# Reshaping a nanobody interface on ferredoxin

Target, ferredoxin: MSHENYQSIIETLHECMSTCNHCYDACLKEDNVKMMAQCIRLDRECADICAYLEQALGRGTPFVPELAQVCADICEACGTECKKHDHDHCQKCAEVCFKCAEECKKLAS

Starting binder, a nanobody: QVQLQESGGGLVQPGGSLRLSCAASGTTSGSYGMGWYRQAPGKERELVASITLERFTEYAESVEGRFTISRDNVKNTLYLQMNSLKPEDTAMYYCRDYYYDSWGQGTQVTVSS

The two are predicted to dock like this:
């Protein structure tokens, strides 16, 4: 498989990383930060795993199924948590995380 | 799309137990999170418990230690085991799927003193 076969998932991973980092920052600025604590933690986890997988795909990692499954799991957890909160940044993050999770599941199989 | 149907509610005395079920049908996801919410008369709907990946659980403080959420992906069924029930647990209980943003119609739990 060439780099072109991963281009779509790499773009999705980058969007997910960026969206989760934005949601992370926005959650820290909410009046009730304690209520957002789980969302903040999962946003960081999700942004980090998405960034790592993008880089690993670019380097031709032999661990694609394993890394993609971990990324899918974290994106599902993050999307689920963010969906609980009515803030626009949380709802957008949930949408992107669920999309990323679906793409990563395809890659893991 | 997913359709959710709750069951298992009823009338129970304080200290009793009930097990709620939520059957999912249609297009289902084995990995996406689900949760239980409740709404008492005159109050807003509140999260009771949620589960992601069959293992990442969250509980409202008011039910922690008394309620247990679980999910059977083979049967596509979400459960809520409710022990040590109190009158303040009286509410309509709703099942939610977060990915499809879908809700069931609810099942009534009444704990009579």
């Amino acid at each position: 498989m060439s780099h072109e076969n991963y281009q779509s998932i790499i773009e999705t991973l980058h969007e997910c990383m960026s969206t989760c980092n934005h949601c992370y920052d926005a959650c820290l600025k909410e009046d009730n930060v304690k209520m957002m604590a789980q969302c903040i933690r999962l946003d960081r986890e999700c942004a980090d795993i998405c960034a790592y997988l993008e880089q690993a795909l670019g380097r031709g990692t032999p661990f694609v199924p394993e890394l993609a499954q971990v990324c899918a799991d974290i994106c599902e957890a993050c999307g689920t948590e963010c969906k609980k909160h009515d803030h626009d940044h949380c709802q957008k993050c949930a949408e992107v995380c669920f999309k990323c999770a679906e793409e990563c599941k395809k890659l893991a199989s | 799309q997913v359709q959710l149907q709750e069951s298992g509610g009823g009338l129970v005395q304080p200290g009793g137990s009930l097990r709620l079920s939520c059957a999912a049908s249609g297009t289902t996801s084995g990995s996406y999170g689900m949760g239980w919410y409740r709404q008492a008369p005159g109050k807003e709907r509140e999260l009771v418990a949620s589960i992601t990946l069959e293992r990442f659980t969250e509980y409202a403080e008011s039910v922690e230690g008394r309620f247990t959420i679980s999910r059977d992906n083979v049967k596509n069924t979400l459960y809520l085991q409710m022990n040590s029930l109190k009158p303040e647990d009286t509410a309509m209980y709703y099942c939610r799927d977060y990915y499809y943003d879908s809700w069931g119609q609810g099942t009534q739990v009444t704990v009579s003193s």

Numbering runs sequentially along each chain, with no antibody scheme. All structures and effects come from computational prediction, and none is confirmed by experiment.

The site is helical. It presents acidic Asp73, Glu76, Glu81 and Glu102, basic Lys83, Lys84 and Lys105, and uncharged Ala77, Thr80 and Phe98. Three binder loops, CDR1, CDR2 and CDR3, reach this surface, along with framework Leu47. Each variant makes its replacements in the best design so far, initially the starting binder.

## 1. Binder positions 98 and 101

The binder carrying p.Tyr98Asp and p.Asp101Ser is predicted to fall far short of the starting design. In CDR3, Tyr98 originally lies against target Thr80, Lys83 and Lys84, while Asp101 forms a salt bridge with Lys83. The variant has no reliable pose, plausibly because it gives up both a broad ring and an established charge pair.

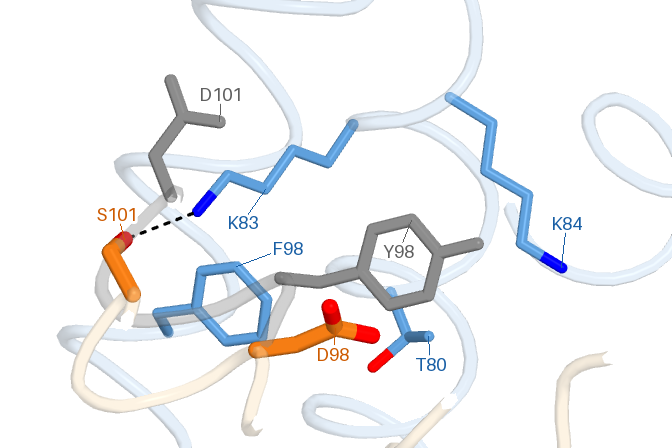
Binder p.Tyr98Asp and p.Asp101Ser near target Thr80, Lys83 and Lys84, with old side chains gray, new ones orange and target residues blue. Throughout, dashed lines are the polar contacts of just the one model drawn; the description keeps to bonds found in a majority of the models.

## 2. Binder positions 33 and 99

Modeling suggests that, upon p.Gly33Pro and p.Tyr99Asp, the binder loses much of its affinity. Beforehand, the backbone of CDR1 Gly33 hydrogen-bonds to target Thr80, and CDR3 Tyr99 rests on target Phe98 and Glu102, hydrogen-bonding to the latter. No dependable pose emerges. Proline constrains the backbone and aspartate brings negative charge toward Glu102, so either could contribute.

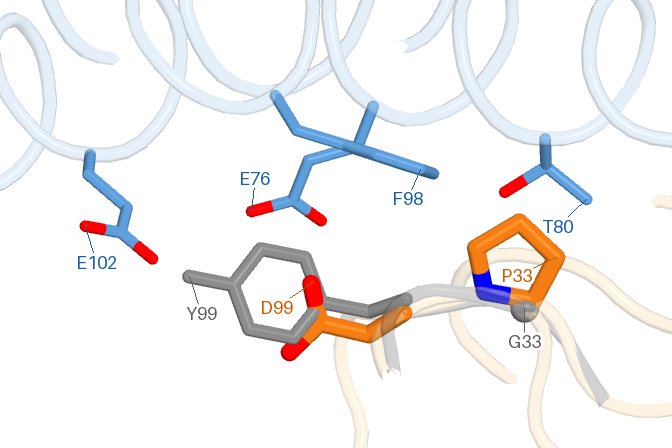
Binder p.Gly33Pro and p.Tyr99Asp, overlaid on the earlier pose, with target Glu76, Thr80, Phe98 and Glu102.

## 3. Binder positions 33 and 101

Together, p.Gly33Gln and p.Asp101Trp likely disfavor complex formation, with a large predicted loss. The variant cannot be placed with confidence. Glutamine adds bulk where glycine lets the backbone approach target Thr80, and tryptophan cannot reproduce the aspartate's salt bridge with target Lys83.

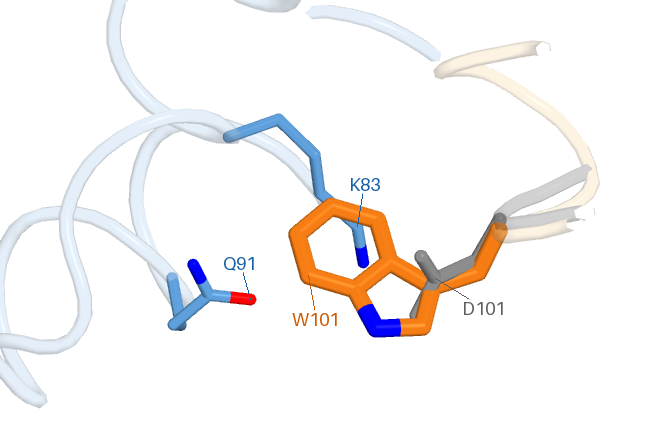
Binder p.Asp101Trp, overlaid on the earlier pose, beside target Lys83 and Gln91.

## 4. Binder positions 58 and 98

With p.Glu58Ile and p.Tyr98Glu, the binder is expected to bind far less well than the best design so far. CDR2 Glu58 starts in a salt bridge with target Lys84, though close to the like-charged Glu81. Isoleucine removes both the attraction and the repulsion. Glutamate at 98 might seem suited to the nearby target lysines, but the variant settles into no credible pose.

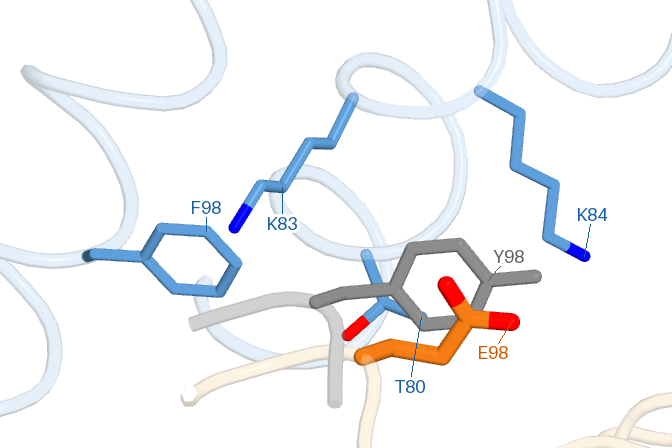
Binder p.Tyr98Glu with target Thr80, Lys83, Lys84 and Phe98.

## 5. Binder positions 96 and 98

Modeling indicates a steep loss of affinity upon p.Arg96Trp and p.Tyr98Lys, and the pose is uncertain. CDR3 Arg96 originally only grazes target Lys83 and Lys84. Tryptophan may be hard to accommodate there, while lysine at 98 trades a packing ring for positive charge beside those same lysines. The starting binder remains the best design so far.

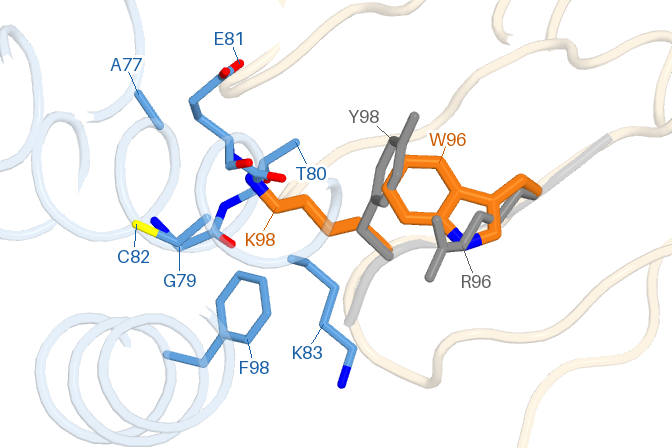
Binder p.Tyr98Lys and p.Arg96Trp, overlaid on the earlier pose, with target Ala77, Gly79 through Lys83, and Phe98.

## 6. Binder positions 32 and 52

The replacements p.Tyr32Asn and p.Thr52Val likely favor complex formation in the model. In CDR1, Tyr32 lies on target Glu76 and Phe98 and hydrogen-bonds to Glu102, whereas the smaller Asn32 touches and hydrogen-bonds to Glu76. In CDR2, Thr52 contacts target Ala77, whereas Val52 packs against Glu76 and Thr80.

Valine keeps threonine's branched shape but exchanges a hydroxyl for a methyl, which may suit the carbon atoms of these side chains. The gain comes despite losing the bond from binder Gly33 to target Thr80, and cannot be assigned to either replacement alone. Both carry forward.

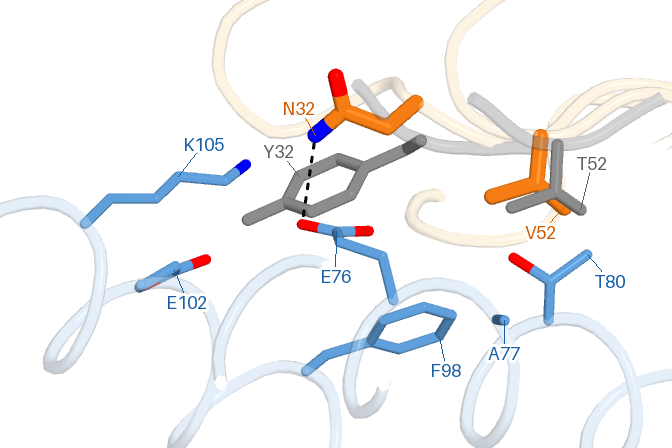
Binder p.Tyr32Asn and p.Thr52Val with target Glu76, Ala77, Thr80, Phe98, Glu102 and Lys105.

## 7. Binder positions 30 and 98

Carrying p.Gly30Leu and p.Tyr98Arg, the binder is predicted to trail the best design so far by a wide margin. CDR1 Gly30 has only a glancing contact with target Glu76, and with no trustworthy pose, leucine's role is unknown. Arginine, like lysine, probably makes a poor substitute for Tyr98 beside target Lys83 and Lys84.

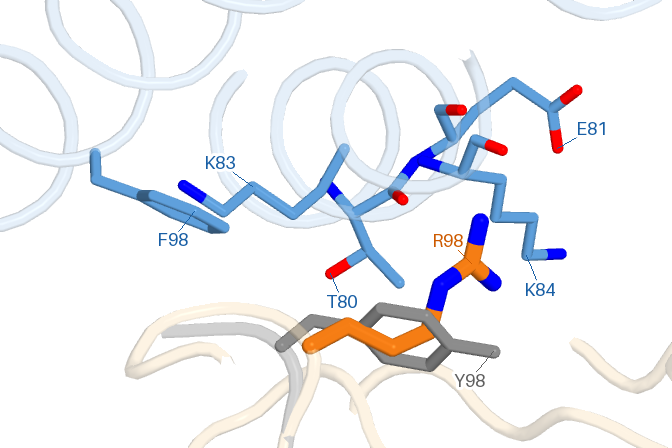
Binder p.Tyr98Arg, overlaid on the earlier pose, with target Thr80, Glu81, Lys83, Lys84 and Phe98.

## 8. Binder positions 50 and 99

Modeling suggests that, upon p.Ser50Val and p.Tyr99Glu, the binder loses affinity. CDR2 Ser50 hydrogen-bonds to target Lys84, but valine lacks the hydroxyl and merely brushes Thr80. Glu99 keeps tyrosine's packing on target Phe98 and Glu102 and gains a salt bridge with Lys105, yet sits near acidic Glu76 and Glu102. Binder Asn32 also loses hold of Glu76. The new charge pair apparently cannot offset these costs.

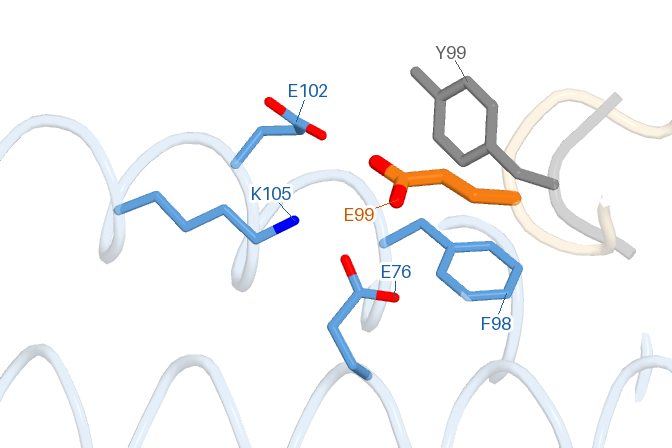
Binder p.Tyr99Glu among target Glu76, Phe98, Glu102 and Lys105.

## 9. Binder positions 33 and 99

Combined, p.Gly33Pro and p.Tyr99Ile likely disfavor the modeled complex. Pro33 presses against target Glu76 and Thr80, where glycine only skims Thr80. Ile99 keeps contact with target Phe98 but loses tyrosine's packing and hydrogen bond with Glu102. Binder Asp101 regains a salt bridge with target Lys83, while Asn32 lets go of Glu76. The added nonpolar contact may be too little to repay the lost hydrogen bonds.

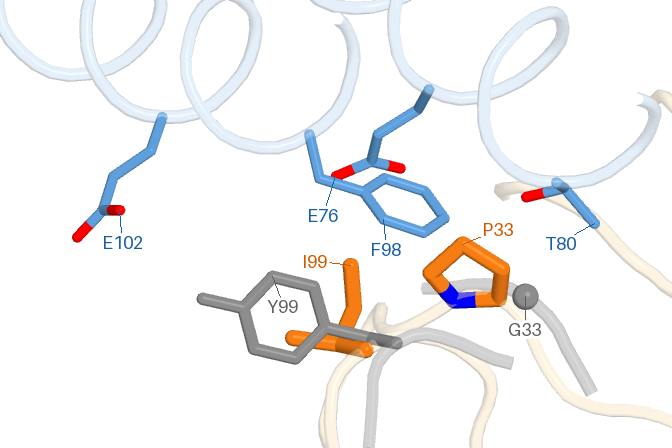
Binder p.Tyr99Ile and p.Gly33Pro with target Glu76, Thr80, Phe98 and Glu102.

## 10. Binder positions 30 and 32

The binder carrying p.Gly30Ser and p.Asn32His is predicted to outperform the best design so far. Ser30 has no lasting target contact, and His32 gives up asparagine's hydrogen bond to target Glu76, only lightly touching Glu76 and Lys105. Between them, binder Ser31 recovers the hydrogen bond to Lys105 that it makes in the starting design. The replaced residues' own contacts do not explain the gain, which may reflect better positioning of CDR1. Both replacements are kept.

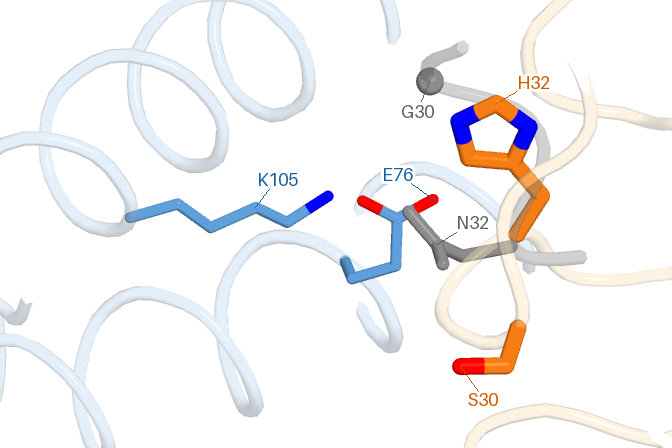
Binder p.Asn32His and p.Gly30Ser near target Glu76 and Lys105.

## 11. Binder positions 31 and 98

Modeling points to a large drop in affinity upon p.Ser31Asp and p.Tyr98Asn. Aspartate could in principle pair with target Lys105, the hydrogen-bond partner of Ser31, but no reliable pose supports this. Asparagine at 98 is neutral and much smaller than tyrosine, hinting that the trouble at this position goes beyond charge.

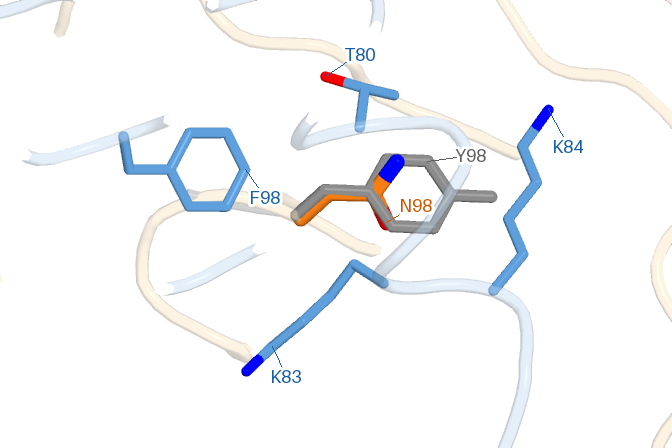
Binder p.Tyr98Asn, overlaid on the earlier pose, with target Thr80, Lys83, Lys84 and Phe98.

## 12. Binder positions 54 and 99

According to the prediction, p.Glu54Gly and p.Tyr99His likely favor complex formation. Neither residue at CDR2 position 54 makes steady target contact. Tyr99 by now only packs against target Phe98 and Glu102. His99 keeps that packing, extends it to Glu76 and hydrogen-bonds to both glutamates.

A compact ring with nitrogens that can donate hydrogen bonds appears well suited to an aromatic residue flanked by acids. Removing the charge at 54 or loosening that loop may also help. Both replacements enter the best design so far.

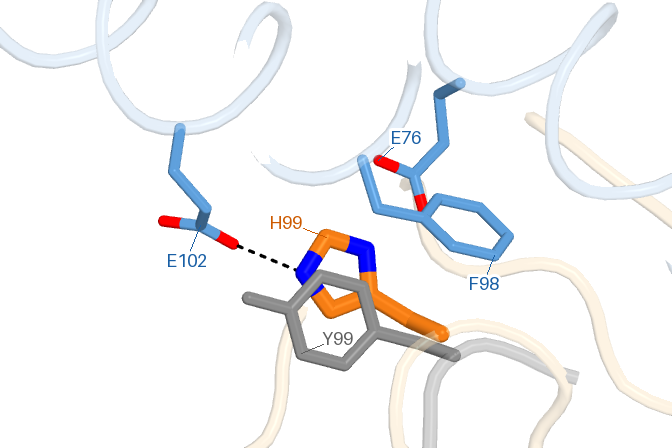
Binder p.Tyr99His with target Glu76, Phe98 and Glu102.

## 13. Binder positions 50 and 53

With p.Ser50Arg and p.Leu53His, the binder is expected to bind far more weakly than the best design so far, and its placement is unresolved. Arginine puts a long, positive side chain where serine hydrogen-bonds to target Lys84. Histidine alters the CDR2 contact that Leu53 makes with target Asp73. Their separate effects are unknown.

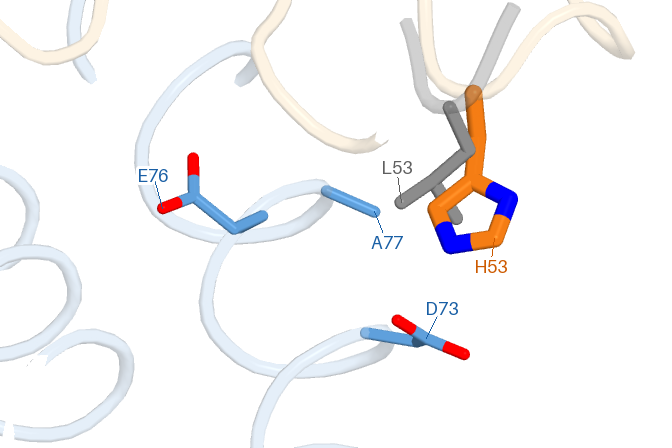
Binder p.Leu53His beside target Asp73, Glu76 and Ala77.

## 14. Binder positions 33 and 96

Modeling suggests that, upon p.Gly33Glu and p.Arg96Met, much of the affinity disappears, along with any convincing pose. The original contacts are faint: Gly33 with target Glu76 and Thr80, and Arg96 with target Lys83. Glutamate may bring unwelcome bulk and charge near Glu76, and arginine may have a role in supporting the loop.

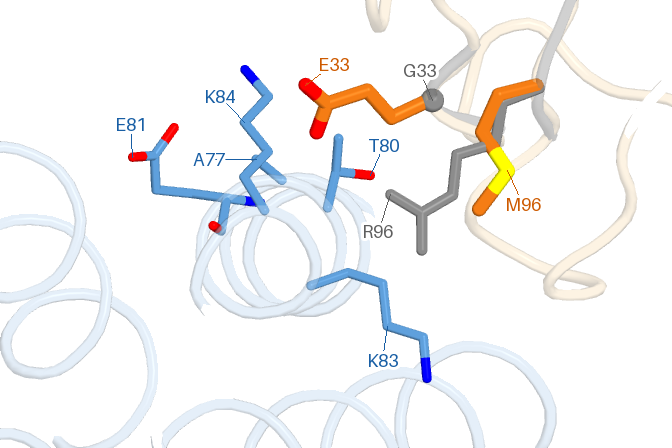
Binder p.Gly33Glu and p.Arg96Met, overlaid on the earlier pose, with target Ala77, Thr80, Glu81, Lys83 and Lys84.

## 15. Binder positions 96 and 98

The pair p.Arg96His and p.Tyr98Pro likely disfavors complex formation, by a large computed margin. His96 grazes target Lys83 as arginine does. Pro98 keeps contact with target Thr80 and Lys83 but exchanges Lys84 for Phe98. Binder His32 gains packing on target Glu76 and a hydrogen bond to Lys105. These gains may be outweighed by the lost cover over Lys84 or by proline's constraint on CDR3.

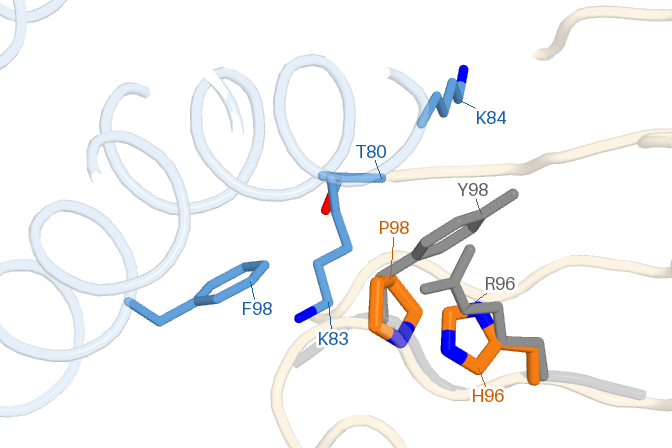
Binder p.Tyr98Pro and p.Arg96His with target Thr80, Lys83, Lys84 and Phe98.

## 16. Binder positions 50 and 98

The binder carrying p.Ser50Val and p.Tyr98Trp is predicted to lag far behind the best design so far. Trp98 retains tyrosine's partners, target Thr80, Lys83 and Lys84, but Val50 again forfeits the hydrogen bond to Lys84 and scarcely reaches Thr80. Binder Leu47 separates from Lys84, Val52 leaves target Glu76, and Arg96 approaches the like-charged Lys83, although Ser29 gains a hydrogen bond to target Lys105. The larger ring may displace its neighbors, but valine could equally be responsible.

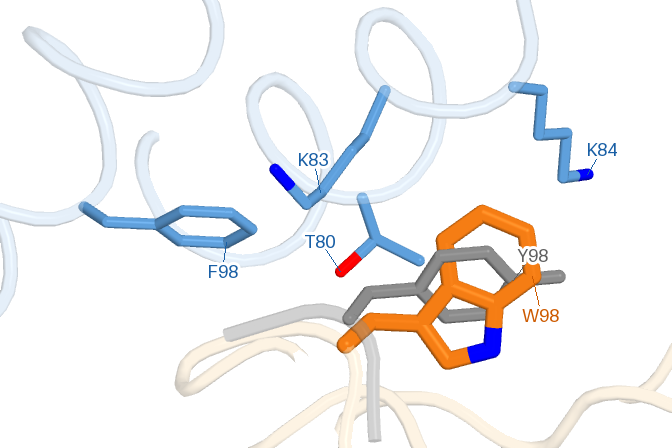
Binder p.Tyr98Trp against target Thr80, Lys83, Lys84 and Phe98.

## 17. Binder positions 29 and 58

Modeling indicates reduced affinity upon p.Ser29Arg and p.Glu58Arg. In CDR1, Ser29 hardly touches target Lys105, whereas Arg29 forms a salt bridge with Glu102 while lying against positive Lys105. Arg58 reverses glutamate's relationships, pairing with target Glu81 and facing like charge at Lys84, and also contacts Gln38. Binder His32 adds packing on target Glu76. Each new salt bridge thus comes with a likely repulsion, and the original pairing with Lys84 is lost.

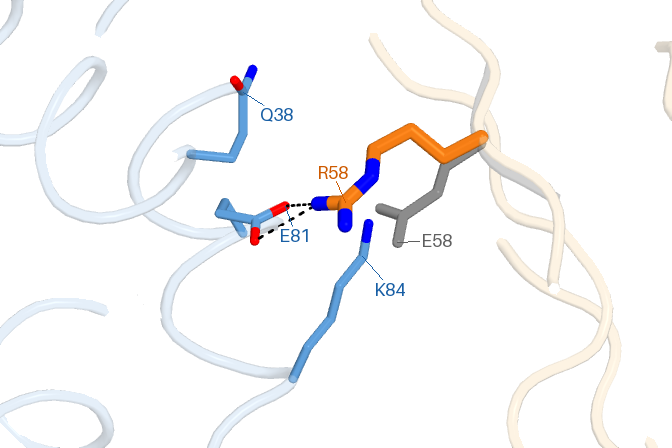
Binder p.Glu58Arg with target Gln38, Glu81 and Lys84.

## 18. Binder positions 50 and 52

Together, p.Ser50Tyr and p.Val52Ser likely disfavor complex formation, and the predicted loss is large. Tyr50 hydrogen-bonds to target Glu81 and leans on Lys84, replacing serine's hydrogen bond to that lysine, while binder Leu47 loses its Lys84 contact. Val52 covers target Glu76, Ala77 and Thr80, but serine only skims the latter two. The variant seems to crowd one part of CDR2 while underfilling another.

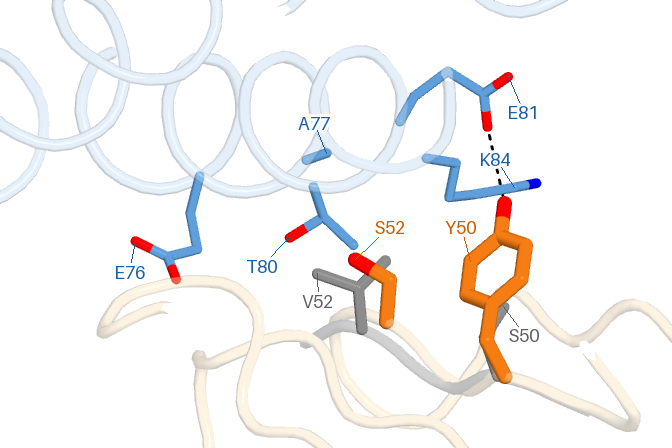
Binder p.Val52Ser and p.Ser50Tyr with target Glu76, Ala77, Thr80, Glu81 and Lys84.

## 19. Binder positions 96 and 98

With p.Arg96Ser and p.Tyr98Val, the binder is predicted to fall well below the best design so far. Ser96 loses arginine's slight touch on target Lys83. Val98, like proline, contacts target Thr80, Lys83 and Phe98 but misses Lys84, and binder Asp101 stops packing against Lys83. CDR1 adds contacts from His32 to target Glu76 and Lys105 and from the Gly33 backbone to Glu76, apparently too little to make up for the changes in CDR3.

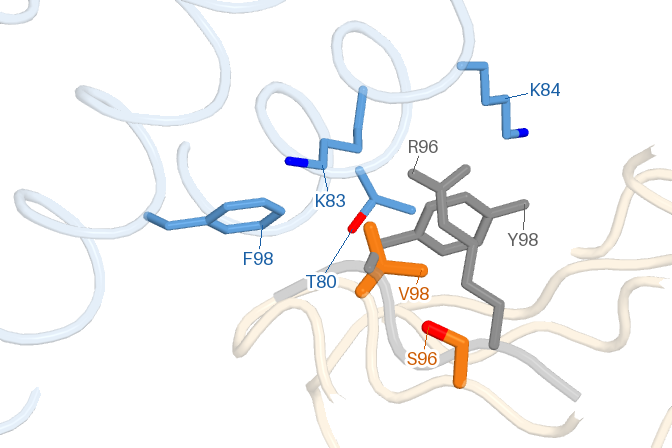
Binder p.Tyr98Val and p.Arg96Ser with target Thr80, Lys83, Lys84 and Phe98.

## The final design and what the target favors

The best design overall is variant 12: QVQLQESGGGLVQPGGSLRLSCAASGTTSSSHGMGWYRQAPGKERELVASIVLGRFTEYAESVEGRFTISRDNVKNTLYLQMNSLKPEDTAMYYCRDYHYDSWGQGTQVTVSS

Relative to the start, it carries p.Gly30Ser, p.Tyr32His, p.Thr52Val, p.Glu54Gly and p.Tyr99His. Its interface is modeled with confidence, and its predicted binding is far better.

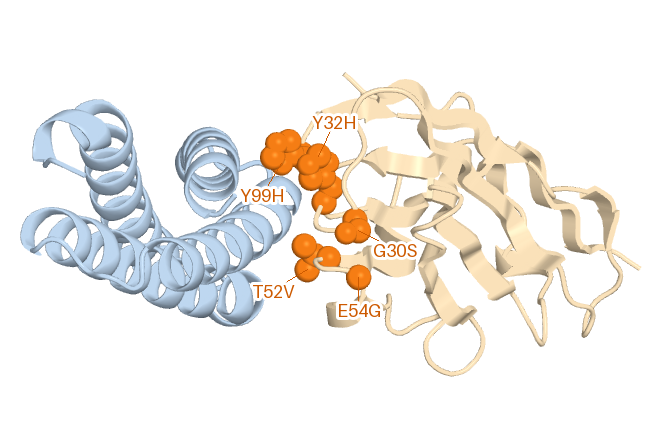
The final complex, with the target pale blue, the binder pale orange and side chains that differ from the start as orange spheres.

Because replacements always come in pairs, the preferences at individual positions are inferences. The predictions favor tyrosine at binder position 98, spanning target Thr80, Lys83 and Lys84. Every variant that replaces it fares far worse, whether the substitute is charged, polar, smaller or larger. Around it, they favor a small hydroxyl at binder 50, an acid at 58 and leucine at 47, all meeting target Lys84, with Asp101 pairing with target Lys83.

Across the rest of the site, the predictions favor branched nonpolar side chains in CDR2, with Val52 on target Glu76, Ala77 and Thr80, and Leu53 on target Asp73. Binder position 99 appears to want a ring that can hydrogen-bond, with histidine covering target Phe98 and linking Glu76 and Glu102. Binder Ser31 supplies a hydrogen bond to target Lys105.

The predictions argue against larger residues at binder 33 and 50, acids at 99, and replacing Arg96 just because its contact is faint. Where the target's acids and lysines sit side by side, they also caution against adding a charge that gains a salt bridge only by approaching a like charge.